Scientist: The target is the histidine phosphotransferase ChpT C-terminal domain-containing protein from Rhodospirillales.

Target sequence: MQVDLKVVQLLCSRLCHDLSGPTGAIHNGVELLQESPVGDQTALDLVATSATQLKARLAFYRMAFGLGGLSVGGSPLREAHGLATSFFNGGKTALDWSQVSEPSGDAGIGPQQTGEAAKLLLNMILFIADSLPRGGALEARLAVSPETPAAPGAAIGLAVVGIGPGAFIKDERKVGLIESTEIDELSAHNVHGYFLRRLAQSQGGRIEISDQGENVQIAALLPGSD

Starting binder sequence: VSFSEAFKALAKAPNPSIFQSLIFLLEAYRHILAKGSSGSSKDYEEVIKMAEDLKEEVKKNKKKKGDDDDDDDEILEFLEEMKEELKKKI

Predicted structure:
């Protein structure tokens, strides 16, 4: 797979932007503590909260954008659950993971396929969360269709549904999901959608989005092997 | 039936049983379309039955809710359209 330098630069810019807030808050809180020899509980609380946010964001993005988490012994979906839970902890969005089913050992889905699905699910969660400007509720869904004579090879279905005040998917963010989009049309606002589409395509799948009212949705089907 | 409509149905599934049944149906539908003219009438009839069974499950769920839910109606319309399309190929 050939990777365009612009896509790398835009994703790095997104990552740096998302980390800069908590980093700045830590820096400011430490400065206040150094200027006040008597303990300042407000400044200490700011540092502690911001450090926790930074740690959670780094761990989340390592799995979502990087190569981490795919080779961990154990369950990639259980790891993704912990990462997403920590990512939303203390924020405006409540995560519901109750609809994410662990693939059974006899479904024909191995740890690598499960890890790739978990990575895609985290990116779908991030995409929908970015469409919830005032937070809300975010439900993740994953299920496996076991192979049958009519459908050889197991398939994985994924969906994320977000509901909240002012939720909608901005048109500029949809650009990266369009298959005919040229690289020079990519920006910091739409590059994540492009990355998300390419992740799904790398597994033979595709992504669809919709919104209606304050309900925003994304779904994927990762087909079984032939 | 477009894959965009199919994927909206996945996102609108009202419970885990319907979500999993939709995945199963959509994968079977994808495989039978890939066979094209080499597929049998029995294969199409099986997928049609899967779609009809799922329609009944969605209708039961809708009755339990007691009110018109646009999501359930959209799923029912999608399933009916899929059935009609498959019947034309028998």
């Amino acid at each position: 797979m050939q990777v365009d330098l612009k896509v790398v630069q835009l994703l790095c810019s997104r990552l740096c932007h998302d980390l800069s807030g908590p980093t700045g808050a830590i820096h400011n809180g430490v400065e206040l503590l150094q200027e006040s020899p008597v303990g300042d509980q407000t400044a200490l609380d700011l540092v502690a909260t911001s450090a926790t946010q930074l740690k959670a964001r780094l761990a989340f993005y390592r799995m979502a954008f990087g190569l981490g988490g795919l080779s961990v012994g154990g369950s990639p979906l259980r790891e993704a659950h912990g990462l997403a839970t920590s990512f939303f902890n203390g924020g405006k969005t409540a995560l519901d993971w109750s609809q994410v089913s662990e693939p059974s050992g006899d479904a024909g889905i191995g740890p690598q396929q499960t890890g790739e699905a978990a990575k895609l699910l985290l990116n779908m969660i991030l995409f929908i969360a970015d469409s919830l400007p005032r937070g809300g509720a975010l439900e993740a869904r994953l299920a496996v269709s076991p192979e049958t004579p009519a459908a050889p090879g197991a398939a994985i279905g994924l969906a994320v549904v977000g509901i909240g005040p002012g939720a909608f998917i901005k048109d500029e963010r949809k650009v990266g999901l369009i298959e005919s989009t040229e690289i020079d049309e990519l920006s910091a606002h739409n590059v994540h959608g492009y990355f998300l589409r390419r992740l799904a395509q790398s597994q033979g799948g595709r992504i669809e989005i919709s919104d209606q009212g304050e309900n925003v949705q994304i779904a994927a089907l990762l087909p079984g092997s032939d | 039936v477009s894959f965009s409509e199919a994927f909206k149905a996945l996102a609108k599934a009202p419970n885990p049983s319907i979500f999993q049944s939709l995945i199963f149906l959509l994968e079977a539908y994808r495989h039978i379309l890939a066979k094209g003219s080499s597929g049998s009438s029995k294969d199409y009839e099986e997928v049609i039955k899967m779609a009809e069974d799922l329609k009944e499950e969605v209708k039961k769920n809708k009755k339990k809710k007691g009110d018109d839910d646009d999501d359930d109606d959209e799923i029912l319309e999608f399933l009916e359209e899929m059935k009609e399309e498959l019947k034309k190929k028998i």

Every structure and outcome here is a computed prediction, not a measurement.

How does changing the binder's Phe7 to Gln fare against the starting design?

Colleague: It is predicted to fare far worse. Phe7, in the first helix, rests against the target's strand residues Arg206, Glu208, Ala219, Ala220 and Leu221. With Gln, no reliable pose emerges. A polar amide is probably a poor cover for this partly hydrophobic patch.

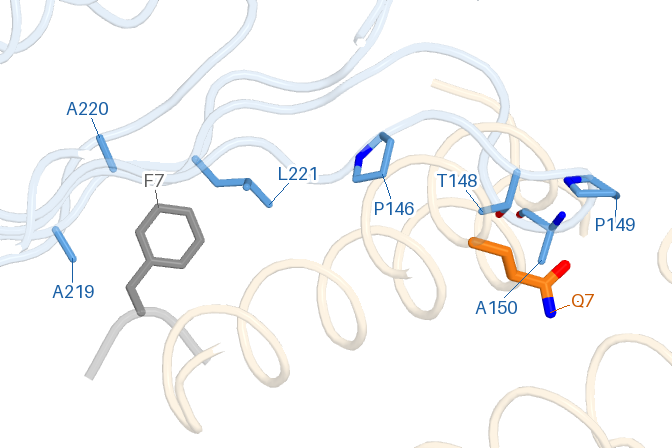
Phe7 to Gln, overlaid on the earlier pose near target Ala219, Ala220 and Leu221, with the old side chain gray, the new one orange and target residues blue. These views use one predicted model apiece and draw its polar contacts as dashes; the text follows the consensus of the predictions, so the two can differ.

Scientist: Does Pro16 to Val improve recognition of the target?

Colleague: No, predicted recognition worsens. Pro16, early in the second helix, touches the target's loop residue Gln99, and the variant's placement is uncertain. Proline's rigid ring may help set the start of that helix.

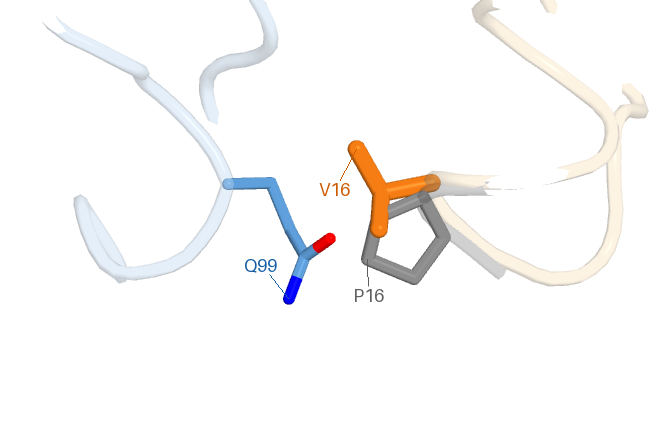
Pro16 to Val beside target Gln99.

Scientist: What does Leu10 to Arg do to target engagement?

Colleague: Probably much weaker engagement. Leu10, in the first helix, hydrogen-bonds through its backbone to the target's Arg141. Arginine could offer the same backbone, yet the variant has no dependable pose, so its long, charged side chain is the likely problem.

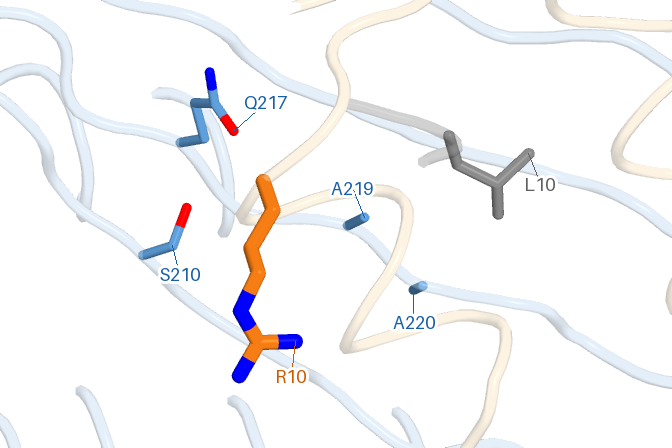
Leu10 to Arg, overlaid on the earlier pose near target Ser210, Gln217 and Ala219.

Scientist: How does Phe3 to Gly compare?

Colleague: It is predicted to fare worse. The first helix loses a ring that leans on the target's Arg206, and glycine makes a backbone hydrogen bond to that residue instead. That apparently doesn't repay the lost packing, and glycine may also loosen the helix.

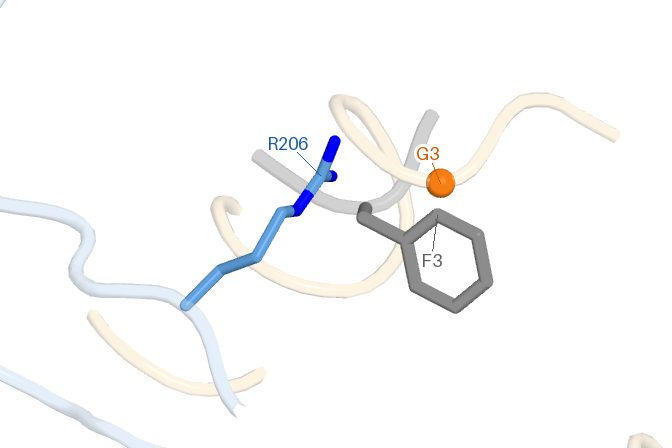
Phe3 to Gly beside target Arg206.

Scientist: Is recognition better with Ala13 to Val?

Colleague: No, it is modelled as worse. This residue, in the loop between the first two helices, keeps its backbone hydrogen bond to the target's Arg141. Elsewhere, binder Leu10, Gln20 and His31 gain contacts, while Phe19, Ile23 and Glu27 lose the target's Leu142, Ser145 and Ala151, respectively. The branched side chain may shift how the helices sit.

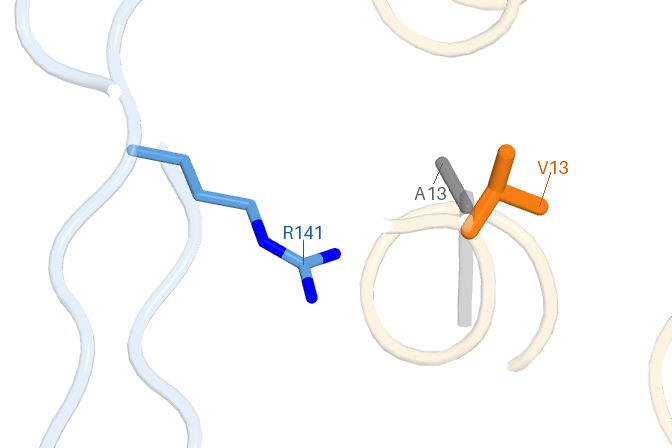
Ala13 to Val beside target Arg141.

Scientist: What would you expect from Phe19 to Ile?

Colleague: Far weaker predicted engagement. From the second helix, Phe19 lies across the target's strands, covering Arg141 to Ala143 and Gly157 to Ala159. The Ile variant can't be placed with confidence. Small glycine and alanine residues leave room for a flat ring, which a shorter, branched side chain probably cannot replace.

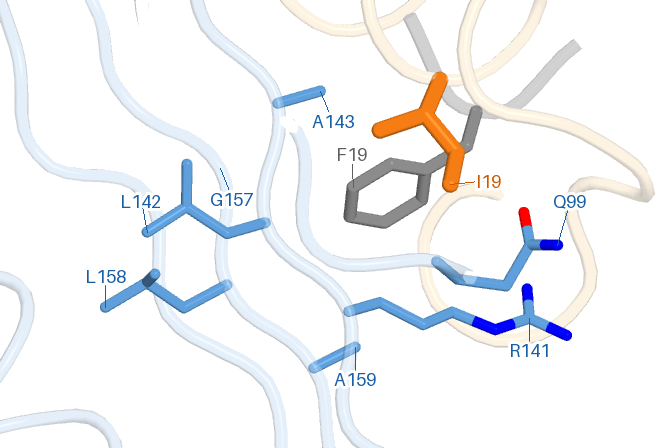
Phe19 to Ile near target Arg141, Ala143, Gly157 and Ala159.

Scientist: How does the His31 to Trp variant fare?

Colleague: Worse, by prediction. His31, further along the second helix, touches the target's loop at Pro152. Tryptophan also reaches Ala150, Ala151 and Asp226, and binder Ser4 gains a hydrogen bond to target Glu208. These added contacts don't explain the decline.

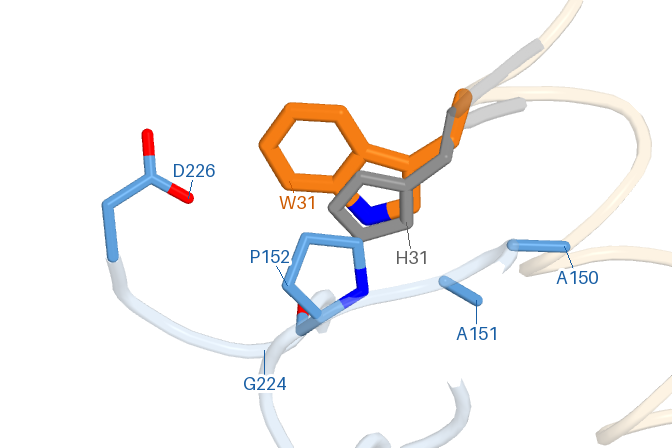
His31 to Trp near target Ala150, Ala151, Pro152 and Asp226.

Scientist: Does Phe24 to Lys improve recognition?

Colleague: Yes, predicted recognition improves. Phe24, in the second helix, sits against the target's Ser145 and Thr148. Lysine keeps only Thr148, while binder Ile23 gains target Ala155. A flexible, water-friendly side chain may suit this polar edge better than a ring. This variant becomes the working design.

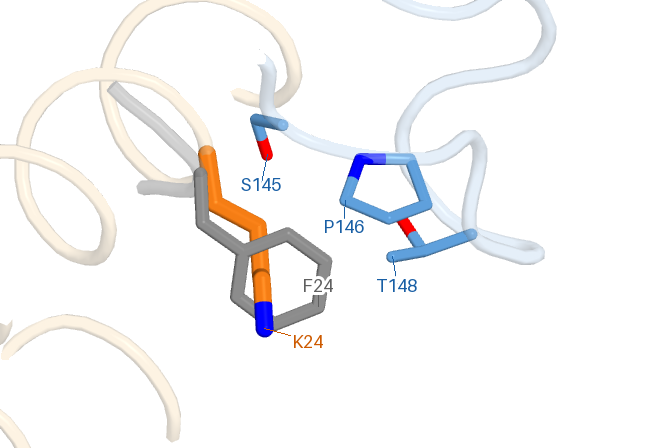
Phe24 to Lys near target Ser145, Pro146 and Thr148.

Scientist: What follows for engagement if Phe7 to Ile is added?

Colleague: Probably much stronger engagement. Isoleucine gives up the target's Arg206 but retains Glu208, Ala219, Ala220 and Leu221. Binder Phe3 moves from Arg206 to Leu221, Ser4 gains hydrogen bonds to Arg206 and Glu208, and Lys8 leaves target Ser210. Taken with the Gln result, this suggests the site favors a hydrophobic side chain, with a compact one letting the helix settle better. The working design now carries Ile7 and Lys24.

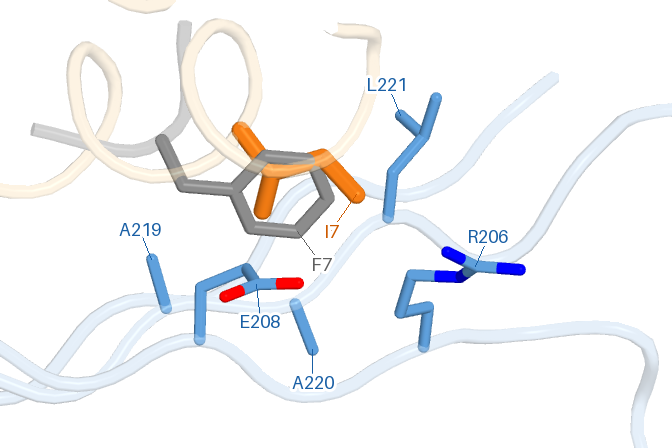
Phe7 to Ile near target Arg206, Glu208, Ala219, Ala220 and Leu221.

Scientist: How does Gln20 to Lys fare against that working design?

Colleague: About equally in the prediction. Gln20, in the second helix, hydrogen-bonds to the backbone of target Val144, whereas lysine rests on Ala143. The bond may be dispensable, or the packing may offset its loss. Gln20 stays.

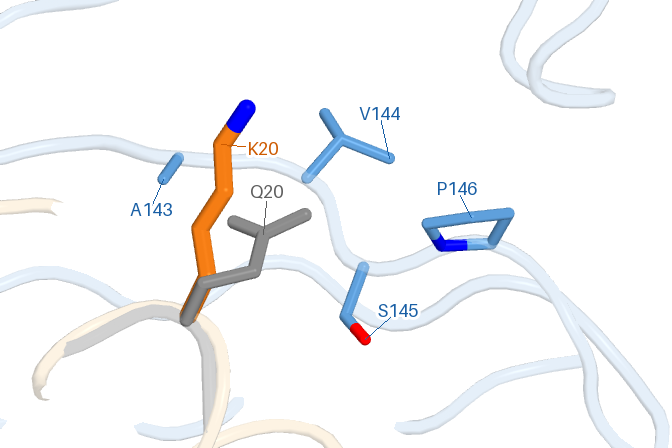
Gln20 to Lys near target Ala143 and Val144.

Scientist: Does Arg30 to Tyr help recognition?

Colleague: No, predicted recognition worsens. In the working design, this second-helix arginine touches the target's Pro223, hydrogen-bonds to the Gly224 backbone and forms a salt bridge with Asp226. Tyrosine trades all that for packing on Leu221. Binder Phe3 also returns from Leu221 to target Arg206, which loses its bond to Ser4, and binder His31 leaves target Ala151. The target's acidic tail seems to suit a positive hydrogen-bond donor.

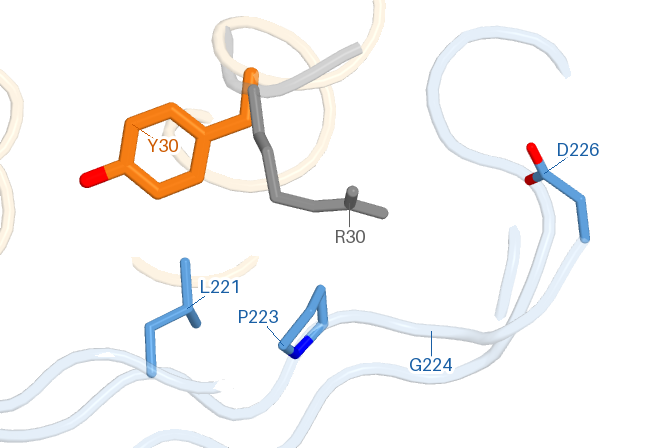
Arg30 to Tyr near target Leu221, Pro223, Gly224 and Asp226.

Scientist: What is the consequence of Ala11 to Gly?

Colleague: Probably no change in engagement. This first-helix position keeps its backbone hydrogen bond to the target's Arg141. Packing on target Gln217 gives way to a backbone bond, while binder Lys12 loses its own bond to Gln217. The backbone seems to matter more than the methyl group. Ala11 is retained.

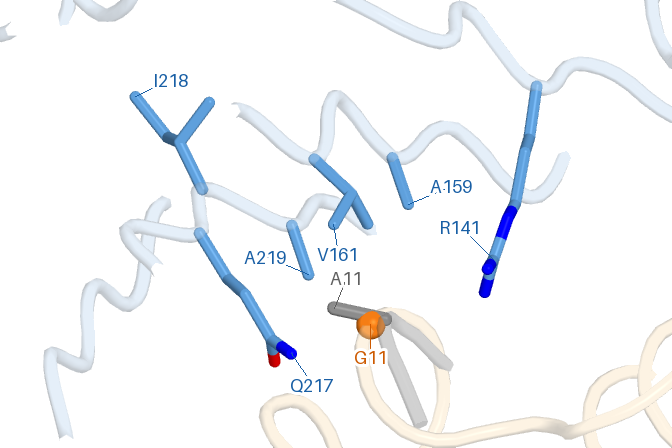
Ala11 to Gly near target Arg141 and Gln217.

Scientist: How does Ile23 to Thr compare?

Colleague: It is predicted to fare about equally. Ile23, in the second helix, covers the target's Ala143, Ser145, Ala155 and Gly157, and threonine keeps only Ser145 and Gly157. Binder Gln20 picks up Ala143, perhaps compensating, while Ala28 loses target Ala150. A smaller, more polar branched residue seems tolerated, but Ile23 stays.

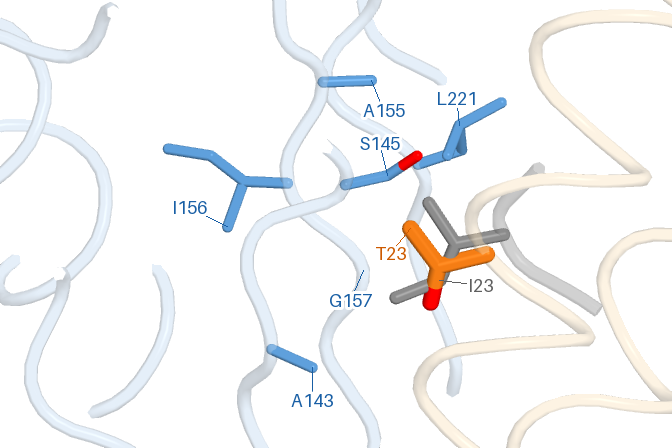
Ile23 to Thr near target Ala143, Ser145, Ala155 and Gly157.

Scientist: Does Leu26 to Trp give better recognition?

Colleague: No, it is predicted to be far worse. Leu26, in the second helix, only grazes the target's Leu221. Tryptophan presses against it, and binder Ile23 reaches it too. But the first helix rearranges: Phe3 gains target Arg206, Ser4 and Lys12 lose hydrogen bonds to Arg206 and Gln217, and Lys8 leaves Glu208. The large ring plausibly crowds that helix out of position.

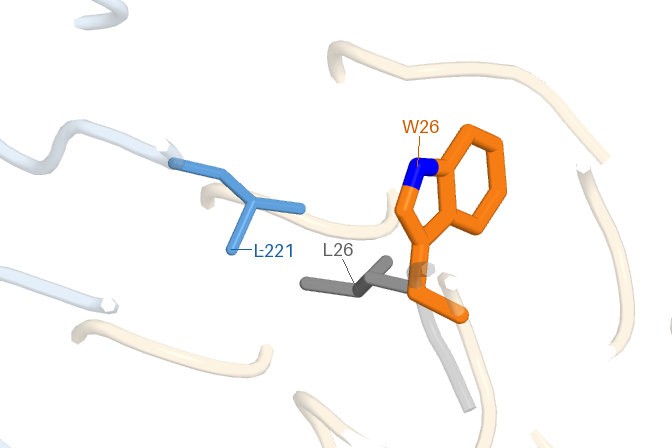
Leu26 to Trp beside target Leu221.

Scientist: What does Gln20 to Leu mean for engagement?

Colleague: Probably little change. Leucine swaps the hydrogen bond to the target's Val144 backbone for packing on Ser145, and binder Ser4 loses its bond to target Arg206. Together with the Lys result, this suggests a permissive position. The working design is unchanged.

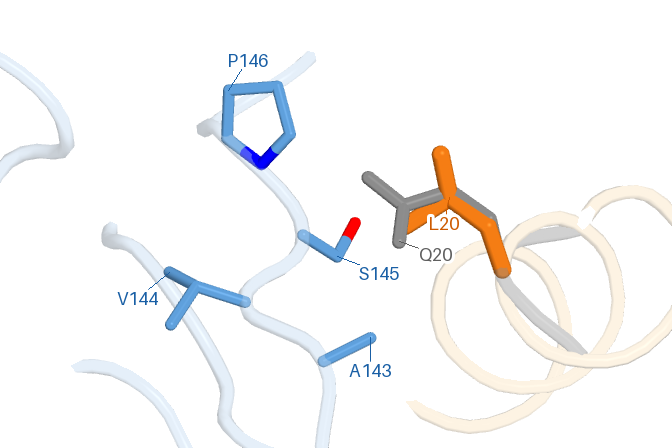
Gln20 to Leu near target Val144 and Ser145.

Scientist: How does Glu27 to Asp fare?

Colleague: About equally, as modelled. The shorter acid in the second helix loses the target's Pro223, but still touches Ala151 and Ala155 and hydrogen-bonds to the Gly224 backbone. Either length apparently serves, and Glu27 stays.

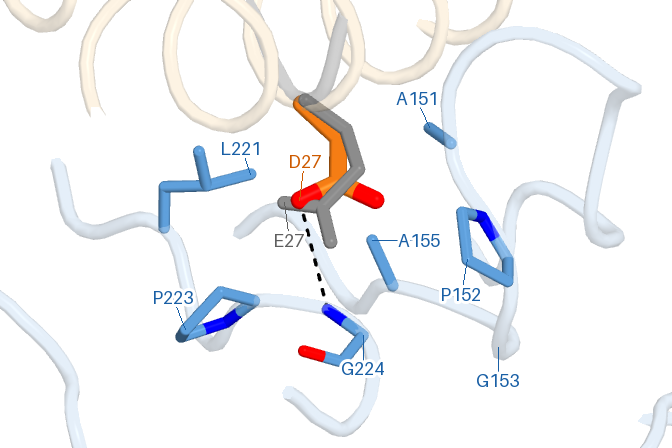
Glu27 to Asp near target Ala151, Ala155, Pro223 and Gly224.

Scientist: Which design is best overall?

Colleague: The one combining Phe24 to Lys and Phe7 to Ile. It is predicted to be far better than the start, with a confidently modelled interface.

Final binder sequence: VSFSEAIKALAKAPNPSIFQSLIKLLEAYRHILAKGSSGSSKDYEEVIKMAEDLKEEVKKNKKKKGDDDDDDDEILEFLEEMKEELKKKI

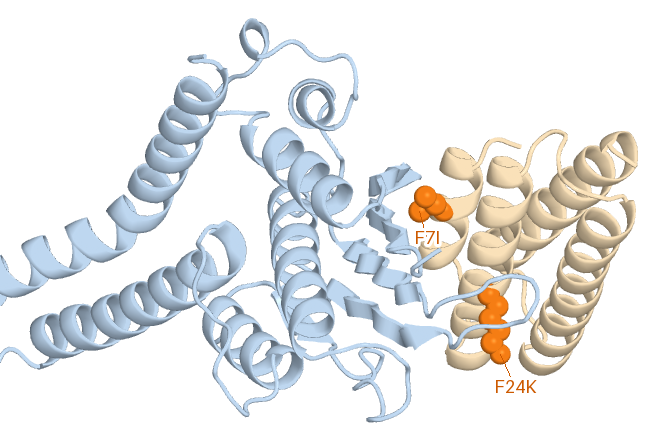
The final complex, with the target pale blue, the binder pale orange and the changed side chains, Ile7 and Lys24, as orange spheres.

Scientist: What does this target want from a binder?

Colleague: The predictions favor two helices laid over its strands, anchored by a compact hydrophobic residue at binder position 7, against target Ala219 to Leu221, and an aromatic ring at 19, over target Ala143 and Gly157. Around these, they favor the binder's Phe3 for packing, Pro16 early in the second helix, Lys24 at the polar edge and Arg30 facing target Asp226. Binder Leu10, Ala11 and Ala13 present their backbones to target Arg141. Binder positions 11, 20, 23 and 27 tolerate the substitutions tried.

The predictions argue against a polar amide at 7, arginine at 10, glycine at 3 and extra bulk at 13, 26 or 31, even where that bulk adds contacts.